The target is a T9SS type A sorting domain-containing protein from Flavobacterium.

Target sequence: MSFDVQVAIALSPNPSNGELIKINSNLELDVIELYAVNGQLVQKIEQPTRVGEVYELKNLEKGFYLAKITTGAQSVIKKIIVQ

Starting nanobody, numbered sequentially: QVQLQESGGGLVQAGGSLRLSCAASGTTSRIIYMGWYRQAPGKQREWVAGIMSSGKTFYADFVKGRFTISRDNAKNTVFLQMNSLKPEDTAVYYCNRDAEDDMDKPAPWGKGTQVTVSS

Structure prediction before any mutation:
């Protein structure tokens, strides 16, 4: 039996206006890192706080981002579009 | 439409090395990220490494410095140099990409390239 961590972590809204993006997951996330297209780390959240099954990203400027989300020994990469 | 083709797999002894290639062809899409994933029999596909258009690189923890991702700036080709290979690295390796002008979902997976590491 296999489990797809990529599916277990969902971001919404995506695209977003950047005010609030919710990361929906019942997994315990260890680190969330956001990188702008130029490779710059724009946010890093260690041991993020969850309310229910939701983690929050706030106040992102327009652009494309990659989120590296680490849970246990695994990481996933998610595209985020702010427009 | 971007088409991705994996190559470079093979059979190698533990401790050996392989260099995988992911060649992108076609499309006018602007690629912002290319990543390597692997899937062993009976397991989920897991992320291995990635590189952004900026050149920033990322690695899964299990890599522990053994693999290096790089890019040929002229050709949209991404490489995975795999050193110090272990039997547990045996898997089919896939590449995939994200582009600025994609509407939503990840691109379809290719056939991959088999890596087999014997003890």
């Amino acid at each position: 039996m296999s489990f797809d961590v990529q599916v277990a972590i969902a971001l919404s809204p995506n695209p977003s206006n950047g005010e609030l993006i919710k990361i929906n997951s019942n997994l315990e996330l260890d680190v969330i890192e956001l990188y702008a297209v130029n490779g710059q780390l724009v946010q890093k959240i260690e041991q993020p706080t969850r309310v229910g099954e939701v983690y929050e990203l706030k106040n992102l400027e327009k652009g494309f981002y990659l989120a590296k989300i680490t849970t246990g020994a695994q990481s996933v990469i998610k595209k985020i579009i702010v427009q | 439409q971007v088409q991705l083709q994996e190559s470079g797999g093979g059979l190698v002894q533990a401790g050996g090395s392989l260099r995988l290639s992911c060649a992108a062809s076609g499309t006018t899409s602007r690629i912002i990220y290319m990543g390597w994933y692997r899937q062993a029999p009976g397991k989920q596909r897991e992320w291995v490494a990635g590189i952004m258009s900026s050149g920033k690189t990322f690695y899964a923890d299990f890599v522990k410095g053994r693999f290096t991702i790089s890019r040929d700036n002229a050709k949209n080709t991404v490489f995975l140099q795999m050193n110090s290979l272990k039997p547990e690295d045996t898997a089919v390796y896939y590449c995939n990409r994200d582009a600025e002008d994609d509407m939503d979902k990840p691109a379809p997976w290719g056939k991959g390239t088999q890596v087999t590491v014997s003890s």

All structures and effects described here are computed predictions of the interface, not measurements.

## Variant 1: S54G+K56I

Q: In the binder's CDR2, S54 rests against target N38, and K56 against target Y35 and G39. Does S54G+K56I improve the predicted fit?

A: No, predicted binding is far worse, and the starting nanobody remains the working design. The variant has no reliable pose. Losing a hydroxyl and a long, charged side chain may unsettle this loop, but the effects cannot be separated.

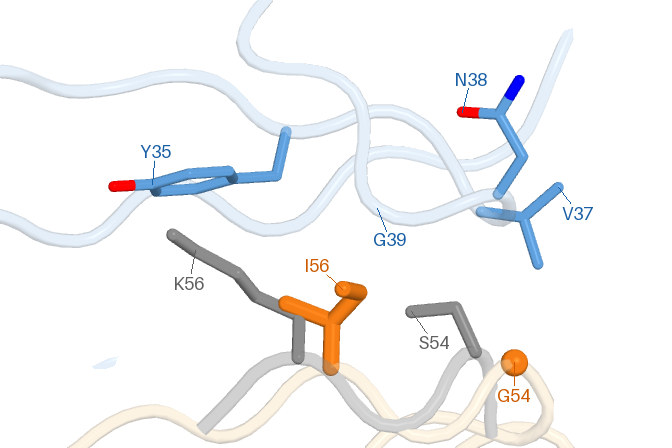
S54G and K56I near target Y35, V37, N38 and G39, with old side chains gray, new ones orange and target residues blue. In every panel, a dashed line is a polar contact in that particular model; the description keeps to bonds found in a majority of the models.

## Variant 2: F58L+A99V

Q: Binder F58 in CDR2 touches target Y35, and the backbone of A99 in CDR3 hydrogen-bonds to target K79. How does F58L+A99V compare in predicted affinity?

A: It outperforms the working design and replaces it. L58 still meets Y35, while V99 has no consistent contact. The backbones of binder Y59 and M103 gain hydrogen bonds to target K68 and K79, respectively. The binder may be settling differently, though neither substitution can take sole credit.

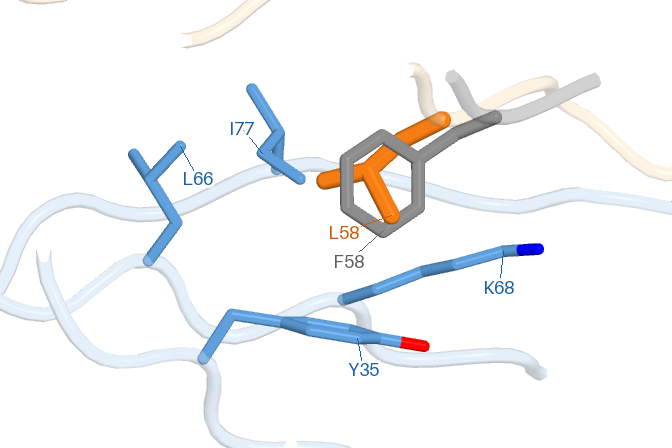
F58L with target Y35, L66, K68 and I77.

## Variant 3: K56R

Q: Binder K56 lies along target Y35 and G39. In which direction does K56R push predicted binding?

A: Upward, and K56R is carried forward. Arginine keeps both contacts and adds a hydrogen bond to the G39 backbone, while binder D61 now touches target A73. The guanidinium group probably helps by offering more hydrogen-bond donors at the end of a long chain.

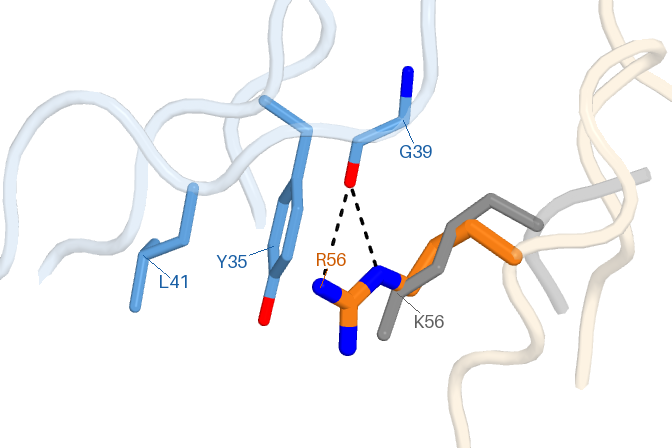
K56R with target Y35, G39 and L41.

## Variant 4: S54T

Q: Binder S54 now touches target N38 and hydrogen-bonds to the backbone of N38 and G39. What is the expected affinity change for S54T?

A: A decrease, so serine stays. Threonine keeps the N38 interactions but loses the bond to G39, and binder D61 leaves target A73. The added methyl group may hinder the hydroxyl's approach to this target loop.

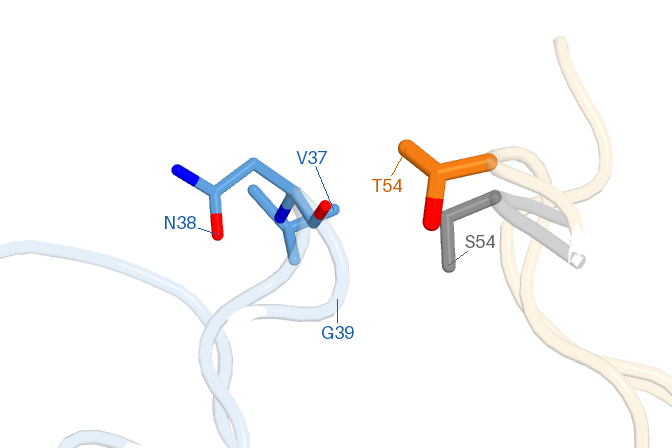
S54T with target V37, N38 and G39.

## Variant 5: S54T+R56H

Q: Binder S54 and R56 both hydrogen-bond to the target's N38–G39 backbone, and R56 also lies against Y35. What does S54T+R56H do to predicted affinity?

A: It reduces it sharply, and the pair is dropped. T54 only touches N38, H56 only touches G39, and binder D61 again loses target A73. The decline exceeds that of S54T alone, suggesting that histidine is too short to do arginine's job.

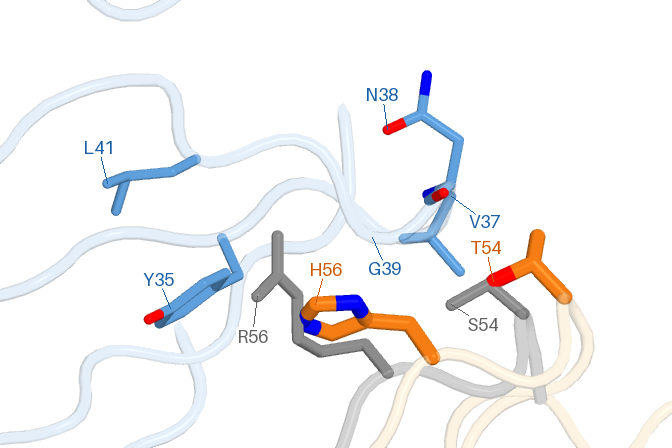
S54T and R56H with target Y35, V37, N38, G39 and L41.

## Variant 6: Y33N+D101F

Q: Binder Y33 in CDR1 sits on target L66 and I77, while D101 in CDR3 grazes target K79. Does Y33N+D101F improve modelled complementarity?

A: No, predicted binding worsens greatly, and neither substitution is kept. No dependable pose emerges. Small, polar asparagine is plausibly poor cover for that hydrophobic patch, but removing an acid near K79 could also matter.

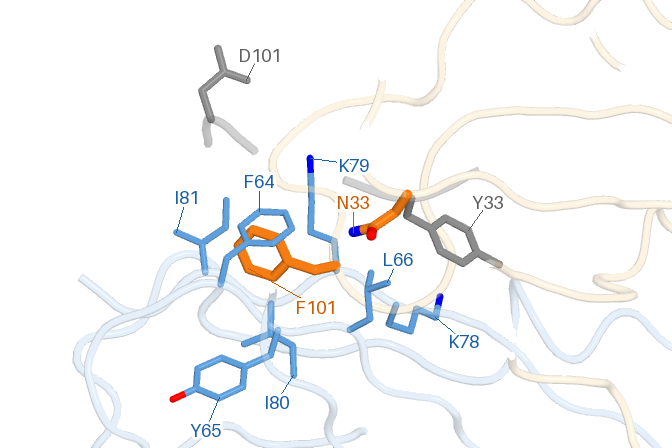
Y33N and D101F, overlaid on the working design's pose, near target F64, L66, K79 and I81.

## Variant 7: I32L+L58V

Q: Binder I32 in CDR1 contacts target V37 and F64, and L58 contacts target Y35. How does I32L+L58V compare in predicted affinity?

A: It closely matches the working design, which stays in place. L32 keeps only F64, and V58 still reaches Y35. Binder Y33 and D98 gain contact with F64, and the binder's K105 backbone bonds to target K79. Meanwhile, binder S54 loses its bond to N38 and D61 leaves A73, so gains and losses may cancel.

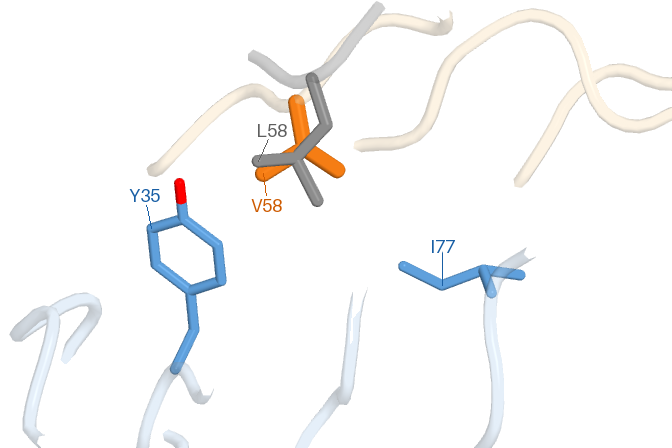
L58V with target Y35 and I77.

## Variant 8: Y33F

Q: Binder Y33 covers target L66 and I77. Which way does Y33F move predicted binding?

A: It stays about level, and tyrosine is retained. Phenylalanine covers the same residues, which suggests that the ring does the work and the hydroxyl adds little.

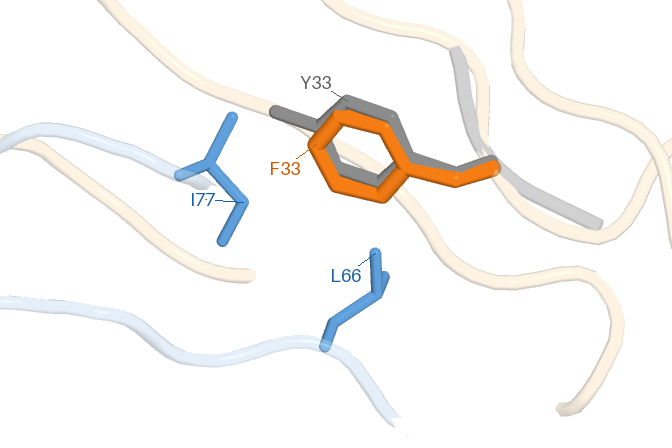
Y33F with target L66 and I77.

## Variant 9: S54G

Q: Binder S54 touches target N38 and bonds to the N38–G39 backbone. What affinity change is expected from S54G alone?

A: A decrease, so it is set aside. Glycine trades those interactions for a backbone-to-backbone hydrogen bond with target V37. Binder D98 gains target F64, but Y33 loses target I77 and D61 loses A73. Since threonine also falls short, serine seems to have the size and polarity this spot favors.

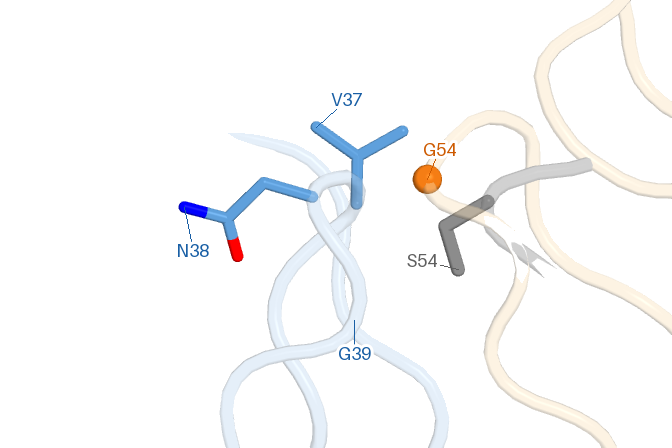
S54G with target V37, N38 and G39.

## Variant 10: L58F+V99I

Q: Binder L58 rests on target Y35, and V99 only brushes target K79. What does L58F+V99I do to predicted affinity?

A: It lowers it greatly, so L58 and V99 remain. F58 still touches Y35, and the I99 backbone bonds to K79, but the S54 bond to N38 and the D61 contact with A73 disappear. Variant 7 absorbs those same losses, so they do not explain the drop well. Extra bulk at either position is a possible cause.

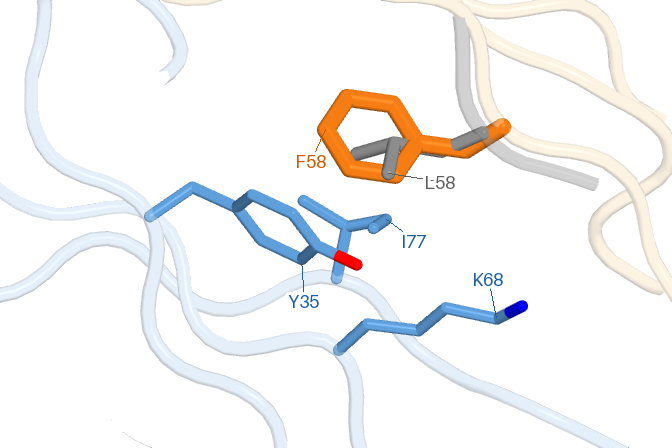
L58F with target Y35, K68 and I77.

## Variant 11: R56F+M103N

Q: Binder R56 spans target Y35 and G39 and bonds to the G39 backbone, while M103 in CDR3 skims target K79 and I81. Does R56F+M103N improve the predicted fit?

A: No, predicted binding worsens, and the working design stands. F56 touches Y35, N38 and G39, and N103 grazes only K79. Binder S54 shifts its bond from N38 to target V37, M52 loses Y35, and framework Q44 trades target D4 for V5. Phenylalanine cannot supply arginine's hydrogen bond, which may account for part of the loss, although M103N could contribute.

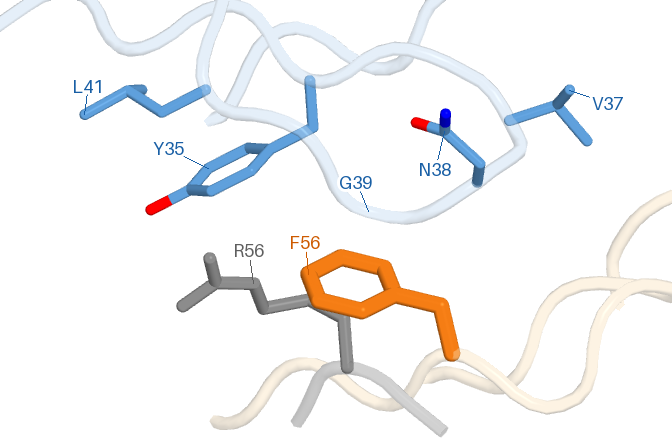
R56F with target Y35, V37, N38, G39 and L41.

## Variant 12: M52I+V99W

Q: Binder M52 in CDR2 nestles against target Y35, V37 and L66, while V99 lightly touches target K79. How does M52I+V99W compare in predicted affinity?

A: It falls short of the working design and is not adopted. I52 keeps V37 and L66 but misses Y35, W99 merely skims target F64 and K79, and binder D61 leaves A73. Flexible methionine may fill this site better than branched isoleucine, though tryptophan's bulk could also be responsible.

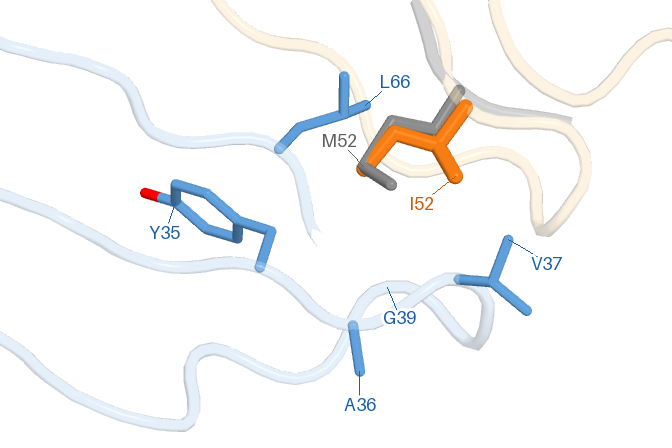
M52I with target Y35, A36, V37, G39 and L66.

## Variant 13: R56N

Q: Binder R56 lies against target Y35 and G39, with a hydrogen bond to the latter's backbone. In which direction does R56N push predicted binding?

A: Steeply downward, so arginine stays. Asparagine still touches and bonds to G39 but no longer reaches Y35, and binder D61 loses A73. The hydrogen bond alone appears insufficient, and length, positive charge or both probably matter too.

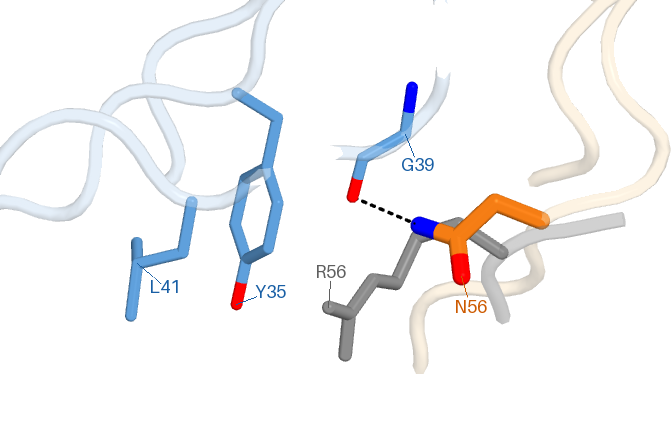
R56N with target Y35, G39 and L41.

## Variant 14: S53Y+D101L

Q: Binder S53 in CDR2 has only slight contact with target V37, as does D101 with target K79. What is the expected affinity change for S53Y+D101L?

A: A large decrease, and the pair is discarded. The variant cannot be placed on the target with confidence. Tyrosine may crowd CDR2, or the acid at 101 may matter more than its light contact suggests. Variant 6 also removes that acid and loses its pose, but neither variant isolates the change.

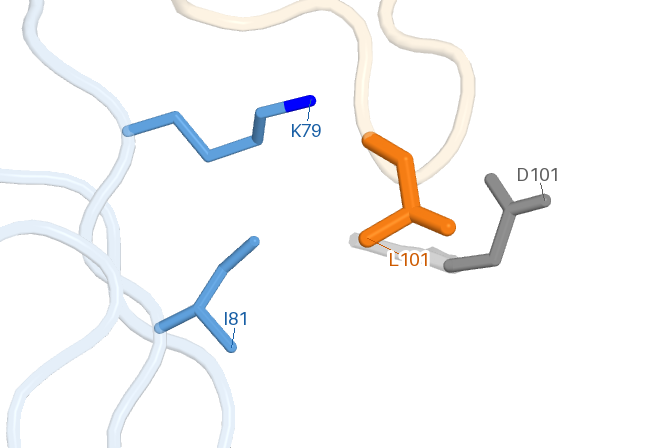
D101L, overlaid on the working design's pose, near target K79 and I81.

## Variant 15: I32R+D98E

Q: Binder I32 touches target V37 and F64, and D98 in CDR3 forms a salt bridge with target K79. What does I32R+D98E do to predicted affinity?

A: It raises it, and this becomes the working design. R32 keeps F64 but gives up V37, while E98 retains the salt bridge and also lies against K79. Glutamate's extra reach may help, though the gain belongs to the pair. It comes despite losing the S54 bond to N38 and the D61 contact with A73, so neither seems essential.

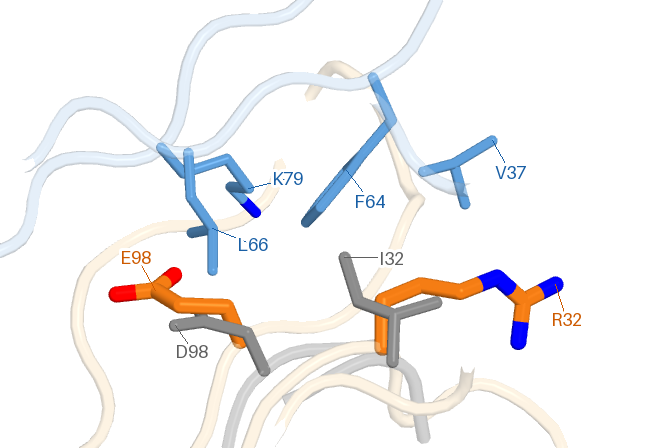
I32R and D98E with target V37, F64, L66 and K79.

## Variant 16: S54D+L58H

Q: Binder S54 rests against target N38, and L58 against target Y35. Does S54D+L58H improve modelled complementarity?

A: No, predicted binding is far worse, and the working design is unchanged. No trustworthy pose is found. Aspartate may sit badly near the target's backbone carbonyls, and histidine may suit Y35 less than an aliphatic side chain does, but their effects cannot be told apart.

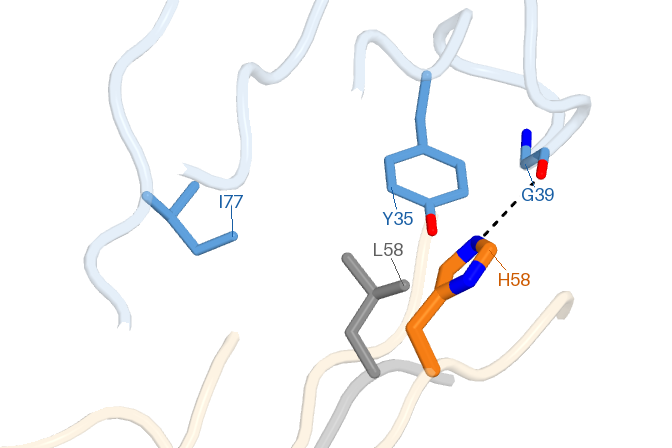
L58H with target Y35, G39 and I77.

## The resulting design

The best design is variant 15, which carries I32R+K56R+F58L+D98E+A99V. Its interface is modelled with confidence, and its predicted binding is far better than that of the starting nanobody.

Final sequence: QVQLQESGGGLVQAGGSLRLSCAASGTTSRIRYMGWYRQAPGKQREWVAGIMSSGRTLYADFVKGRFTISRDNAKNTVFLQMNSLKPEDTAVYYCNREVEDDMDKPAPWGKGTQVTVSS

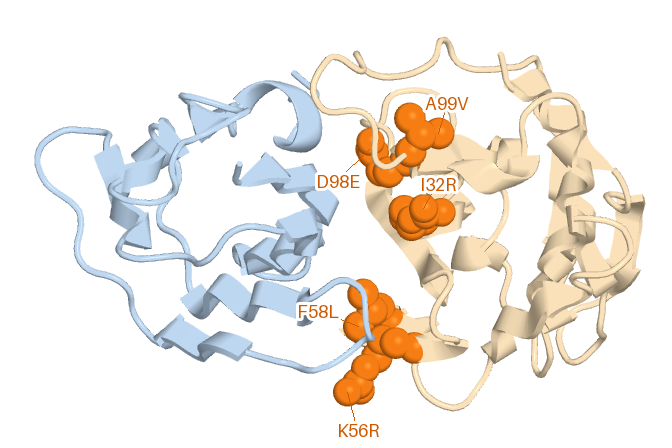
The final complex, with the target pale blue, the binder pale orange and side chains that differ from the start as orange spheres.

## What this target wants

Around target Y35–G39, the predictions favor arginine at binder position 56, long enough to lie on Y35 while bonding to the G39 backbone. They favor serine at 54 and, on evidence from paired substitutions, methionine at 52 and leucine or valine at 58.

Target L66 and I77 suit an aromatic ring at binder 33, either tyrosine or phenylalanine. Target F64 is covered by binder R32 and E100, while target K79 meets the acid of binder E98 and the backbone of V99. The binder's W47 rests on target K68, S75 and I77, its Q44 bonds to the backbone of target F3 and D4, and its Y59 backbone bonds to K68. These last three binder positions remain untested.

The predictions argue most directly against asparagine at 56 and glycine or threonine at 54. Paired substitutions also warn against other uncharged residues at 56, aspartate at 54, asparagine at 33, rings at 53 or 58, anything larger than valine at 99, and hydrophobic replacements for D101.